# Substitutions in a minibinder against a bacterial nucleotidyltransferase

The surface this binder covers is mostly helical, with neighbouring loops, and mixes aromatic and aliphatic side chains with charges of both signs. It belongs to a nucleotidyltransferase from the Terrabacteria group. All structures and effects on binding described here are computed, not measured.

Target sequence: MRNDSERIRDIRECIEKIEKYSVRGKKEFYEDELIQTWIIHNLQIIGEASRATSEEFKAKYPQVLWLKIADFRNLLVHEYFRVDLGIVWEIVENELPKLKQQINDILRDI

Starting 87-residue minibinder: SEEEETEKELIELLKGVSDKLTDKKIQYIINLVKSDPNAAKIFKELKKILEDPKKSGLSPEKIIALFMEAVARILGVPFDPEEFRRQ

Computed backbone of the complex, before any changes:
């Protein structure tokens, strides 16, 4: 069973894996189905890690929107034939940079 | 053997997905699965993905992407677009 610290490191790793391809921009994301699937896959792992992190740990870092992040696994997975790429890119562009900073701050604290 | 038959059936399904899924890429995928001690079970699971009628209407590229995600998830092997494309 992974502990909370390991789950936080997993989240950072997944963000970095997403960034490997998201830095190429929105156009390449919309045009490349392998990149789309890679990014969606890593978002789902982030969501599962957030869901699995203990409530005690989450209470120490209330600035992190743990429930919103956990929803990454629900919004993206259950409709894999109907994934809304606009929603995926919005998360990548506007939510992940803030989350990455918060995760880095947590990793310095523990 | 049952494993050999399921492997052959999976290869034929993959050939039907797209001309971009070359024999080299197909063999690369098959070899990854065969290296796993549970290869027979994994071939069956992967075959089910390609037989799923919900893929009807999806582009060949989307079917390939979904299949490669499933390969990575089932085998625990990193699915990286650049690594796949190098094959």
């Amino acid at each position: 069973m992974r502990n909370d610290s390991e789950r936080i490191r997993d989240i950072r790793e997944c963000i970095e894996k997403i960034e490997k391809y998201s830095v190429r921009g929105k156009k390449e994301f919309y045009e490349d189905e392998l990149i789309q699937t890679w990014i969606i896959h890593n978002l789902q792992i982030i969501g599962e890690a957030s869901r699995a992190t203990s409530e005690e740990f989450k209470a120490k870092y209330p600035q992190v929107l743990w429930l919103k992040i956990a929803d990454f696994r629900n919004l993206l997975v259950h409709e894999y034939f109907r994934v809304d790429l606009g929603i995926v890119w919005e998360i990548v562009e506007n939510e992940l940079p803030k989350l990455k900073q918060q995760i880095n701050d947590i990793l310095r604290d523990i | 053997s049952e494993e050999e038959e399921t492997e052959k059936e999976l290869i034929e399904l993959l050939k039907g997905v797209s001309d971009k899924l070359t024999d080299k890429k197909i063999q690369y995928i098959i070899n990854l699965v065969k290296s796993d001690p549970n290869a027979a079970k994994i071939f069956k699971e992967l075959k089910k993905i390609l037989e799923d009628p919900k893929k009807s209407g999806l582009s060949p590229e989307k079917i390939i992407a979904l299949f490669m995600e499933a390969v990575a998830r089932i085998l625990g092997v990193p699915f990286d677009p650049e690594e796949f494309r190098r094959q």

Each mutant carries a substitution in the binder. It is built from, and compared with, the incumbent, meaning the best design so far.

## Ala65Thr

Q: Is Ala65Thr a predicted gain, loss, or wash?

A: A large loss. Ala65, in binder helix 4, rests against target Glu33, and with threonine no reliable complex emerges. The larger, β-branched side chain may crowd a close approach, and it also suits helices less well.

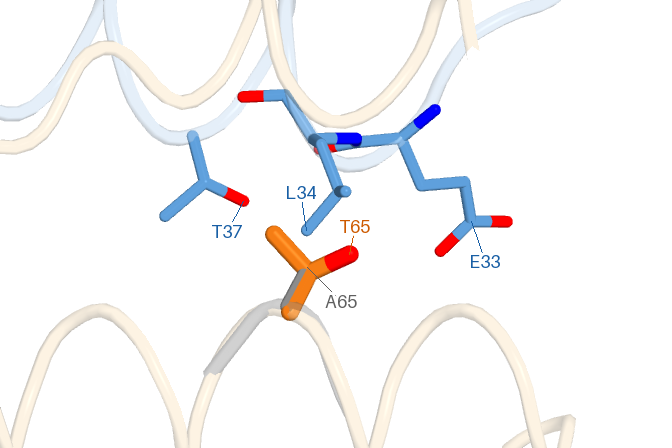
Ala65Thr laid onto the earlier design's pose, with the old side chain gray, the new one orange, and target Glu33, Leu34 and Thr37 blue. These views use one predicted model apiece and draw its polar contacts as dashes; the text goes by what most predictions agree on, which may be fewer bonds.

## Lys54Trp

Q: Is the modelled effect of Lys54Trp on affinity enhancing, neutral, or detrimental?

A: Detrimental. Lys54, in binder helix 3, has no consistent contact with the target, yet a bulky aromatic here leaves the binder's placement uncertain. The contacts do not explain why.

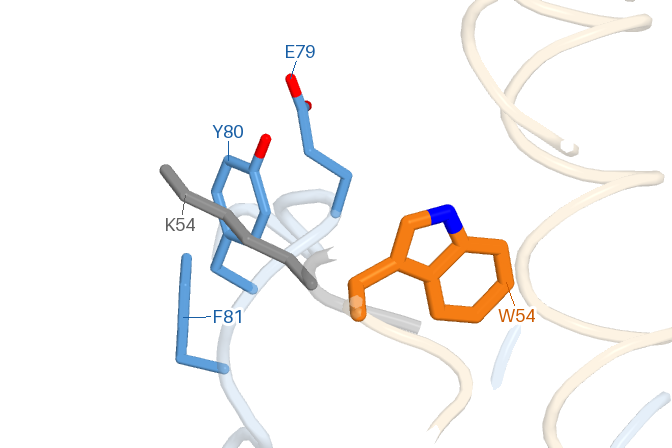
Lys54Trp with target Glu79, Tyr80 and Phe81.

## Asp52Phe

Q: Does Asp52Phe push predicted affinity up or down?

A: Down. Asp52, also in binder helix 3, hydrogen-bonds to target Tyr80. Phenylalanine cannot make that bond, and the mutant has no dependable docking position. A wholly nonpolar ring may be a poor match for this spot.

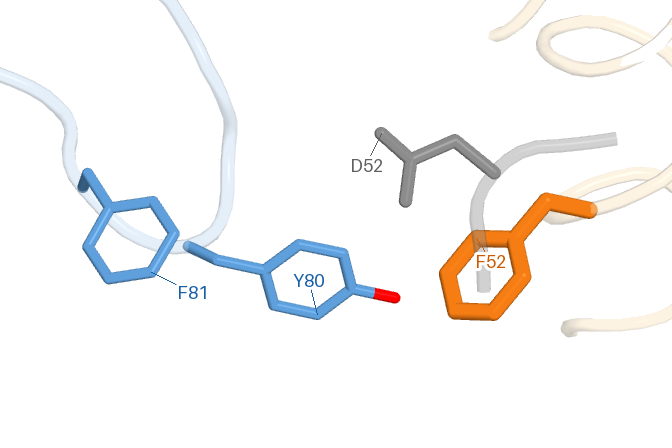
Asp52Phe with target Tyr80 and Phe81.

## Asp80Val

Q: For predicted binding, is Asp80Val an upgrade or a downgrade?

A: A steep downgrade. From a binder loop, Asp80 forms a salt bridge with target Lys20, hydrogen-bonds to target Tyr21, and lies against both that ring and target Trp38. Valine offers neither charge nor a hydrogen-bonding group, which probably explains why no convincing complex remains.

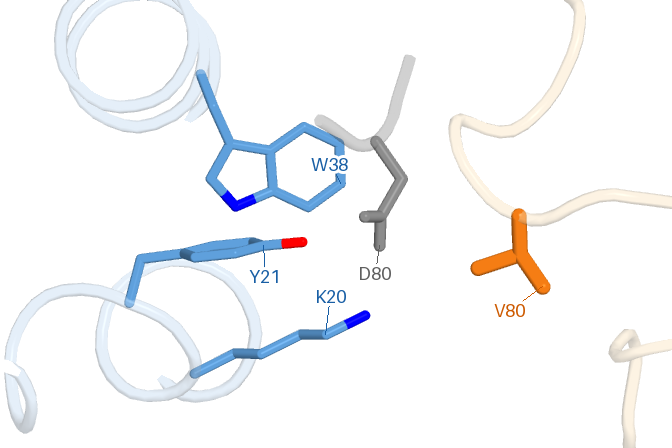
Asp80Val laid onto the earlier design's pose, with target Lys20, Tyr21 and Trp38.

## Glu82Lys

Q: How does Glu82Lys compare with the incumbent in expected affinity?

A: It falls far short. Glu82, in binder helix 5, forms salt bridges with target Lys20 and Arg24, and meets target Tyr21 through packing and a backbone hydrogen bond. The mutant cannot be placed with confidence, plausibly because lysine brings a positive charge to two positive partners.

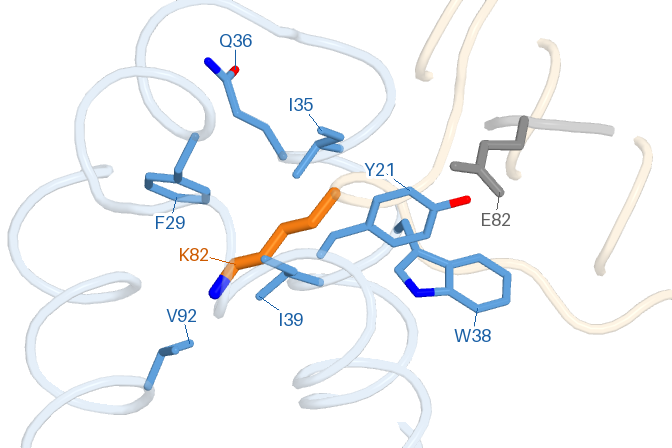
Glu82Lys laid onto the earlier design's pose, with target residues including Tyr21, Ile35 and Trp38.

## Glu61Lys

Q: A quick check on Glu61Lys: computed gain, loss, or wash?

A: A wash. Glu61, in binder helix 4, only grazes target Glu33, whereas lysine lies against it and forms a salt bridge. Binder Lys54 also gains contact with target Tyr80, but binder Lys62 loses its contact with Glu33. One lysine seems to replace another, and the starting design remains the incumbent.

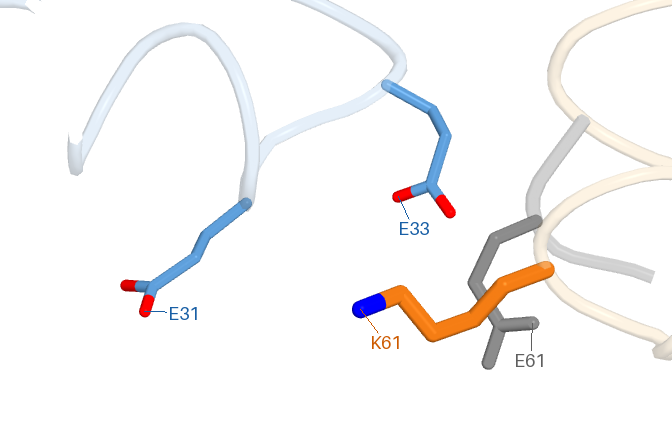
Glu61Lys with target Glu31 and Glu33.

## Phe84Tyr

Q: How would you classify Phe84Tyr for predicted affinity: enhancing, neutral, or detrimental?

A: Neutral, so it is not kept. In binder helix 5, either ring leans on target Leu34. The added hydroxyl finds no partner on the target and apparently costs little.

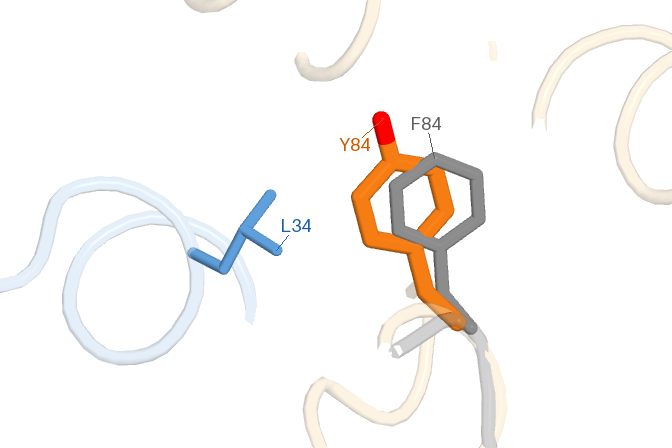
Phe84Tyr with target Leu34.

## Pro53Leu

Q: Which way does Pro53Leu move modelled affinity?

A: Up, and this mutant becomes the incumbent. Pro53, in binder helix 3, has no lasting target contact, while leucine reaches target Tyr80. Binder Lys62 also gains a salt bridge with target Glu33. Leucine offers the aromatic ring a hydrophobic partner, and replacing proline may steady the helix too.

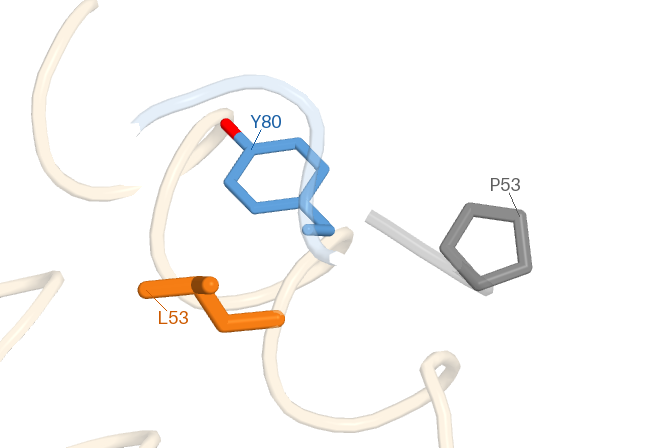
Pro53Leu with target Tyr80, the old binder laid onto the new pose.

## Glu82Val

Q: Is Glu82Val expected to be an upgrade or a downgrade for binding?

A: A severe downgrade. Valine cannot keep the salt bridges from binder Glu82 to target Lys20 and Arg24, and no trustworthy complex is found. Since a neutral and a positive replacement both fare badly, losing the carboxylate is the likely common cause.

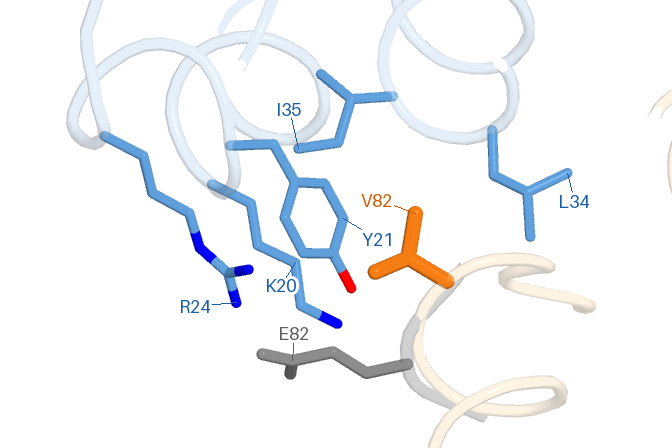
Glu82Val with target Lys20, Tyr21, Arg24, Leu34 and Ile35.

## Pro81Tyr

Q: How does the predicted affinity of Pro81Tyr compare with the incumbent's?

A: It falls far below. Pro81, in binder helix 5, nestles among target Tyr21, Leu34, Ile35 and Trp38. With tyrosine the docking becomes uncertain, suggesting that this hydrophobic pocket fits proline's compact ring but has no room for a large aromatic.

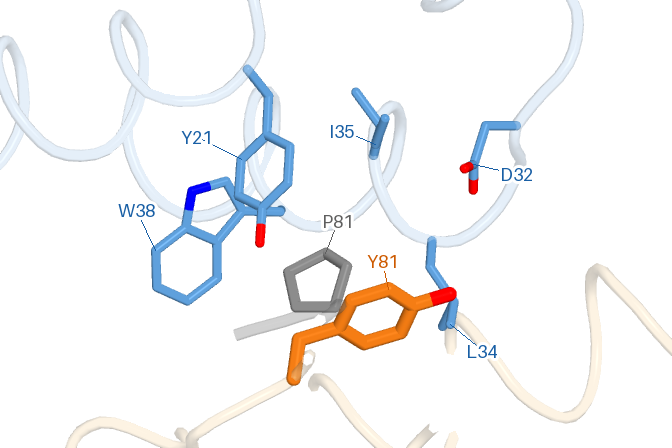
Pro81Tyr laid onto the earlier design's pose, with target Tyr21, Asp32, Leu34, Ile35 and Trp38.

## Ala72Met

Q: For Ala72Met, is the prediction a gain, a loss, or a wash?

A: A gain, and it is carried forward. Ala72, in binder helix 4, scarcely reaches target His41. Methionine lies against both His41 and target Trp38, although binder Glu69 loses contact with target Thr37. The long, flexible side chain probably fills space that alanine leaves empty.

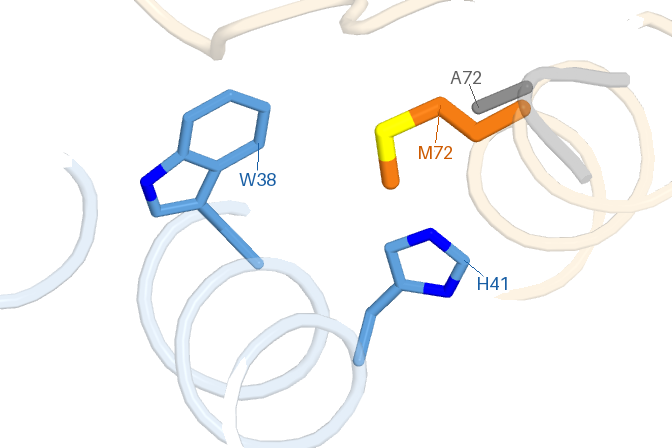
Ala72Met with target Trp38 and His41.

## Pro78Asp

Q: Is Pro78Asp enhancing, neutral, or detrimental for computed affinity?

A: Enhancing, and it joins the incumbent. In the binder loop, Pro78 touches target Trp38. Aspartate keeps that contact and adds a salt bridge with target Lys17, a likely source of the benefit. Elsewhere, binder Ala65 gains a backbone hydrogen bond to target Thr37, binder Pro81 picks up target Ile35, and binder Glu69 shifts from target Val77 to Leu76.

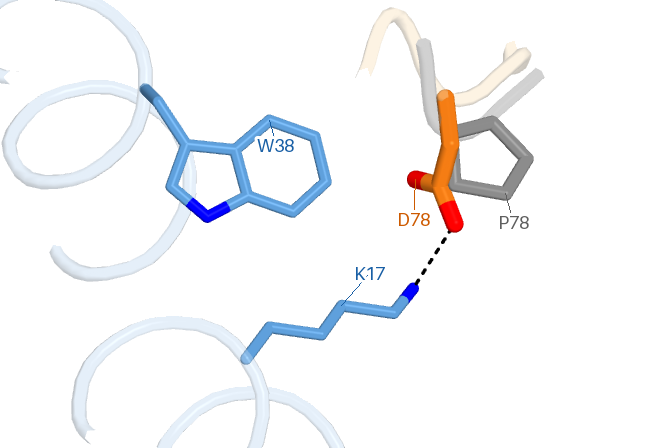
Pro78Asp with target Lys17 and Trp38.

## Asp52Lys

Q: Does Asp52Lys send expected affinity up or down?

A: Up, so it is retained. In this incumbent, binder Asp52 no longer has a stable target contact, whereas lysine rests against target Phe81, presumably using its methylene chain. A flexible chain with a charged tip may suit the site better than phenylalanine, though those two substitutions are made in different backgrounds.

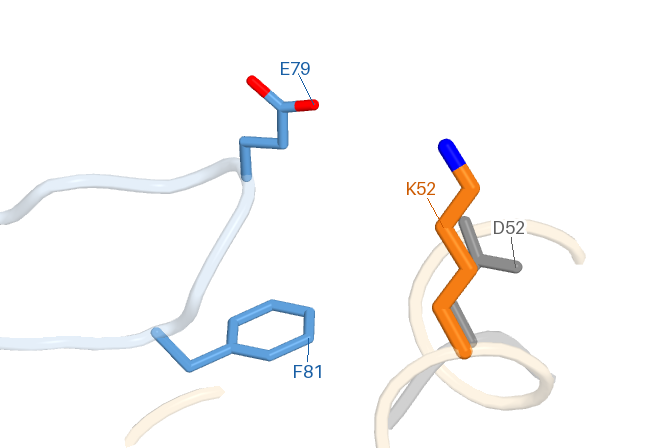
Asp52Lys with target Glu79 and Phe81.

## Phe79Ile

Q: For modelled binding, is Phe79Ile an upgrade or a downgrade?

A: An upgrade, giving a new incumbent. Either side chain at this binder loop position only brushes target Trp38, so direct contacts do not explain it. Binder Met68 now meets target Leu34, and binder Asp78 settles against target Lys17. Meanwhile binder Lys62 loses its salt bridge with target Glu33, and binder Pro81 and Phe84 lose touch with target Ile35 and Leu34, respectively. The loop may be subtly repositioning its neighbours.

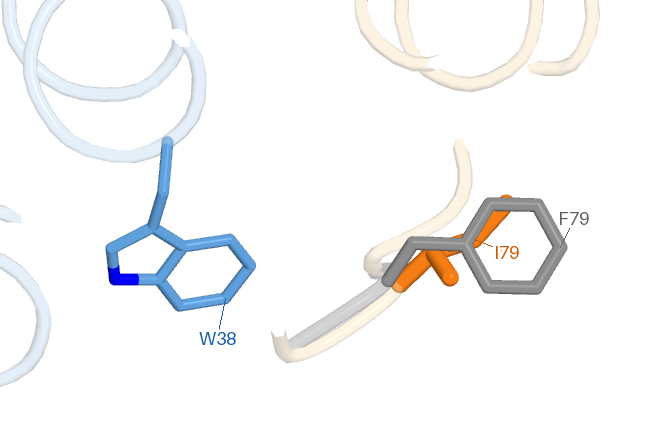
Phe79Ile with target Trp38.

## Arg85Lys

Q: Where does Arg85Lys stand against the incumbent in predicted affinity?

A: It matches closely and is not adopted. In binder helix 5, lysine reproduces arginine's salt bridge with target Asp32 and its contact with target Leu34. Binder Glu69 gains a hydrogen bond to target His41 while binder Glu82 loses its bridge to target Lys20, changes that may offset each other.

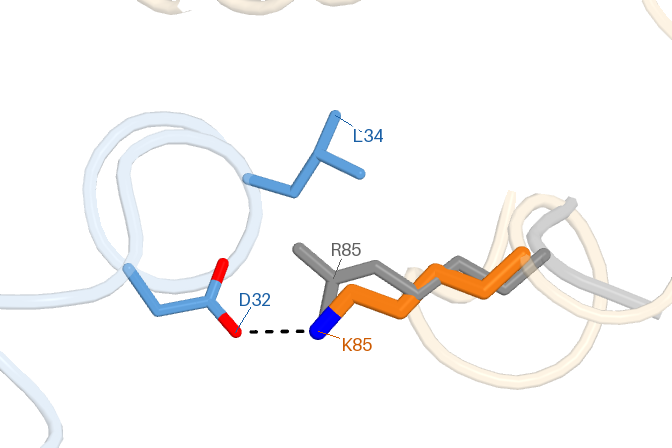
Arg85Lys with target Asp32 and Leu34.

## Ala39Leu

Q: Does Ala39Leu come out as a predicted gain, loss, or wash?

A: A wash, and alanine stays. Neither residue at this site in binder helix 3 keeps any contact with the target, so the extra hydrophobic bulk seems to offer the interface nothing.

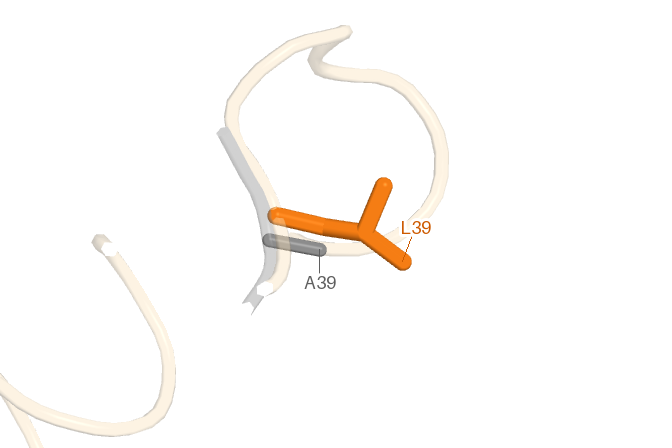
Ala39Leu, with no target residue near enough to be drawn.

## Arg85Tyr

Q: Is the expected effect of Arg85Tyr on affinity enhancing, neutral, or detrimental?

A: Neutral, so arginine stays. Tyrosine trades the salt bridge with target Asp32 for a hydrogen bond and lies against both Asp32 and target Leu34. Binder Lys62 regains its bridge to target Glu33, and binder Glu69 touches and hydrogen-bonds to target His41. A positive charge appears dispensable here.

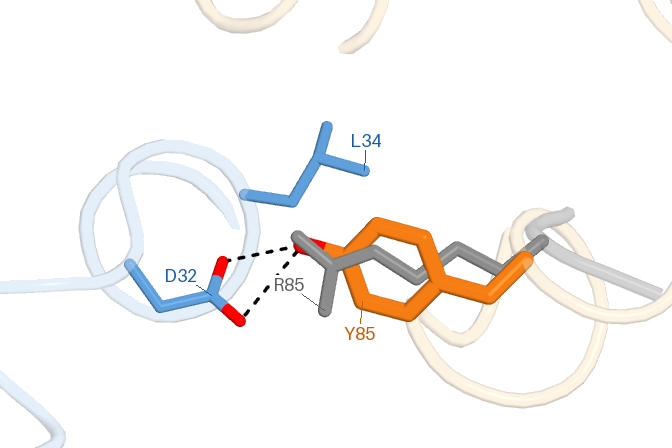
Arg85Tyr with target Asp32 and Leu34.

## Asp52Lys/Pro53Leu/Ala72Met/Pro78Asp/Phe79Ile

The best design overall carries these five substitutions. Its predicted binding is far better than the starting design's, and its interface is modelled with confidence.

Final sequence: SEEEETEKELIELLKGVSDKLTDKKIQYIINLVKSDPNAAKIFKELKKILEKLKKSGLSPEKIIALFMEAVMRILGVDIDPEEFRRQ

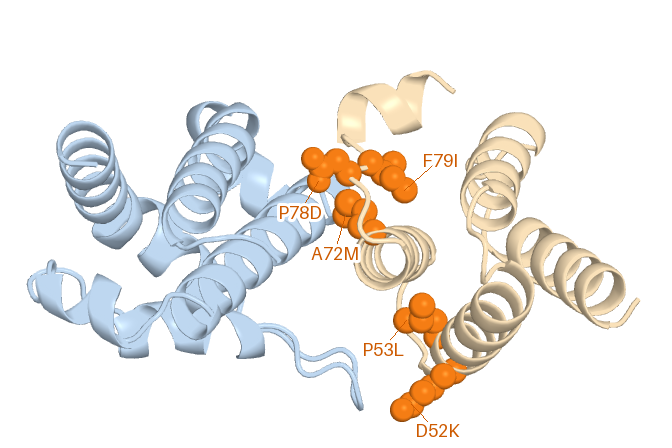
The whole final complex, with the target pale blue, the binder pale orange, and side chains that differ from the start as orange spheres.

The predictions favor acidic binder residues facing the target's basic patch: Asp78 opposite target Lys17, Asp80 opposite target Lys20, and Glu82 opposite target Lys20 and Arg24. Binder Asp80 and Glu82 also engage target Tyr21.

They also favor side chains sized to the available space. Binder Ala65 stays small against target Glu33, Leu34 and Thr37, and binder Pro81 stays compact among target Tyr21, Leu34 and Trp38. Longer chains suit sites with target rings within reach: binder Met72 meets target Trp38 and His41, while binder Lys52 and Leu53 both end up against target Phe81. Isoleucine is preferred to phenylalanine at binder position 79, for unclear reasons. Binder position 85 accepts arginine, lysine or tyrosine, each a polar partner for target Asp32.

In the binder, the predictions argue against removing the acids at 80 and 82, enlarging 65 or 81, and placing bulky aromatics at 52 or 54.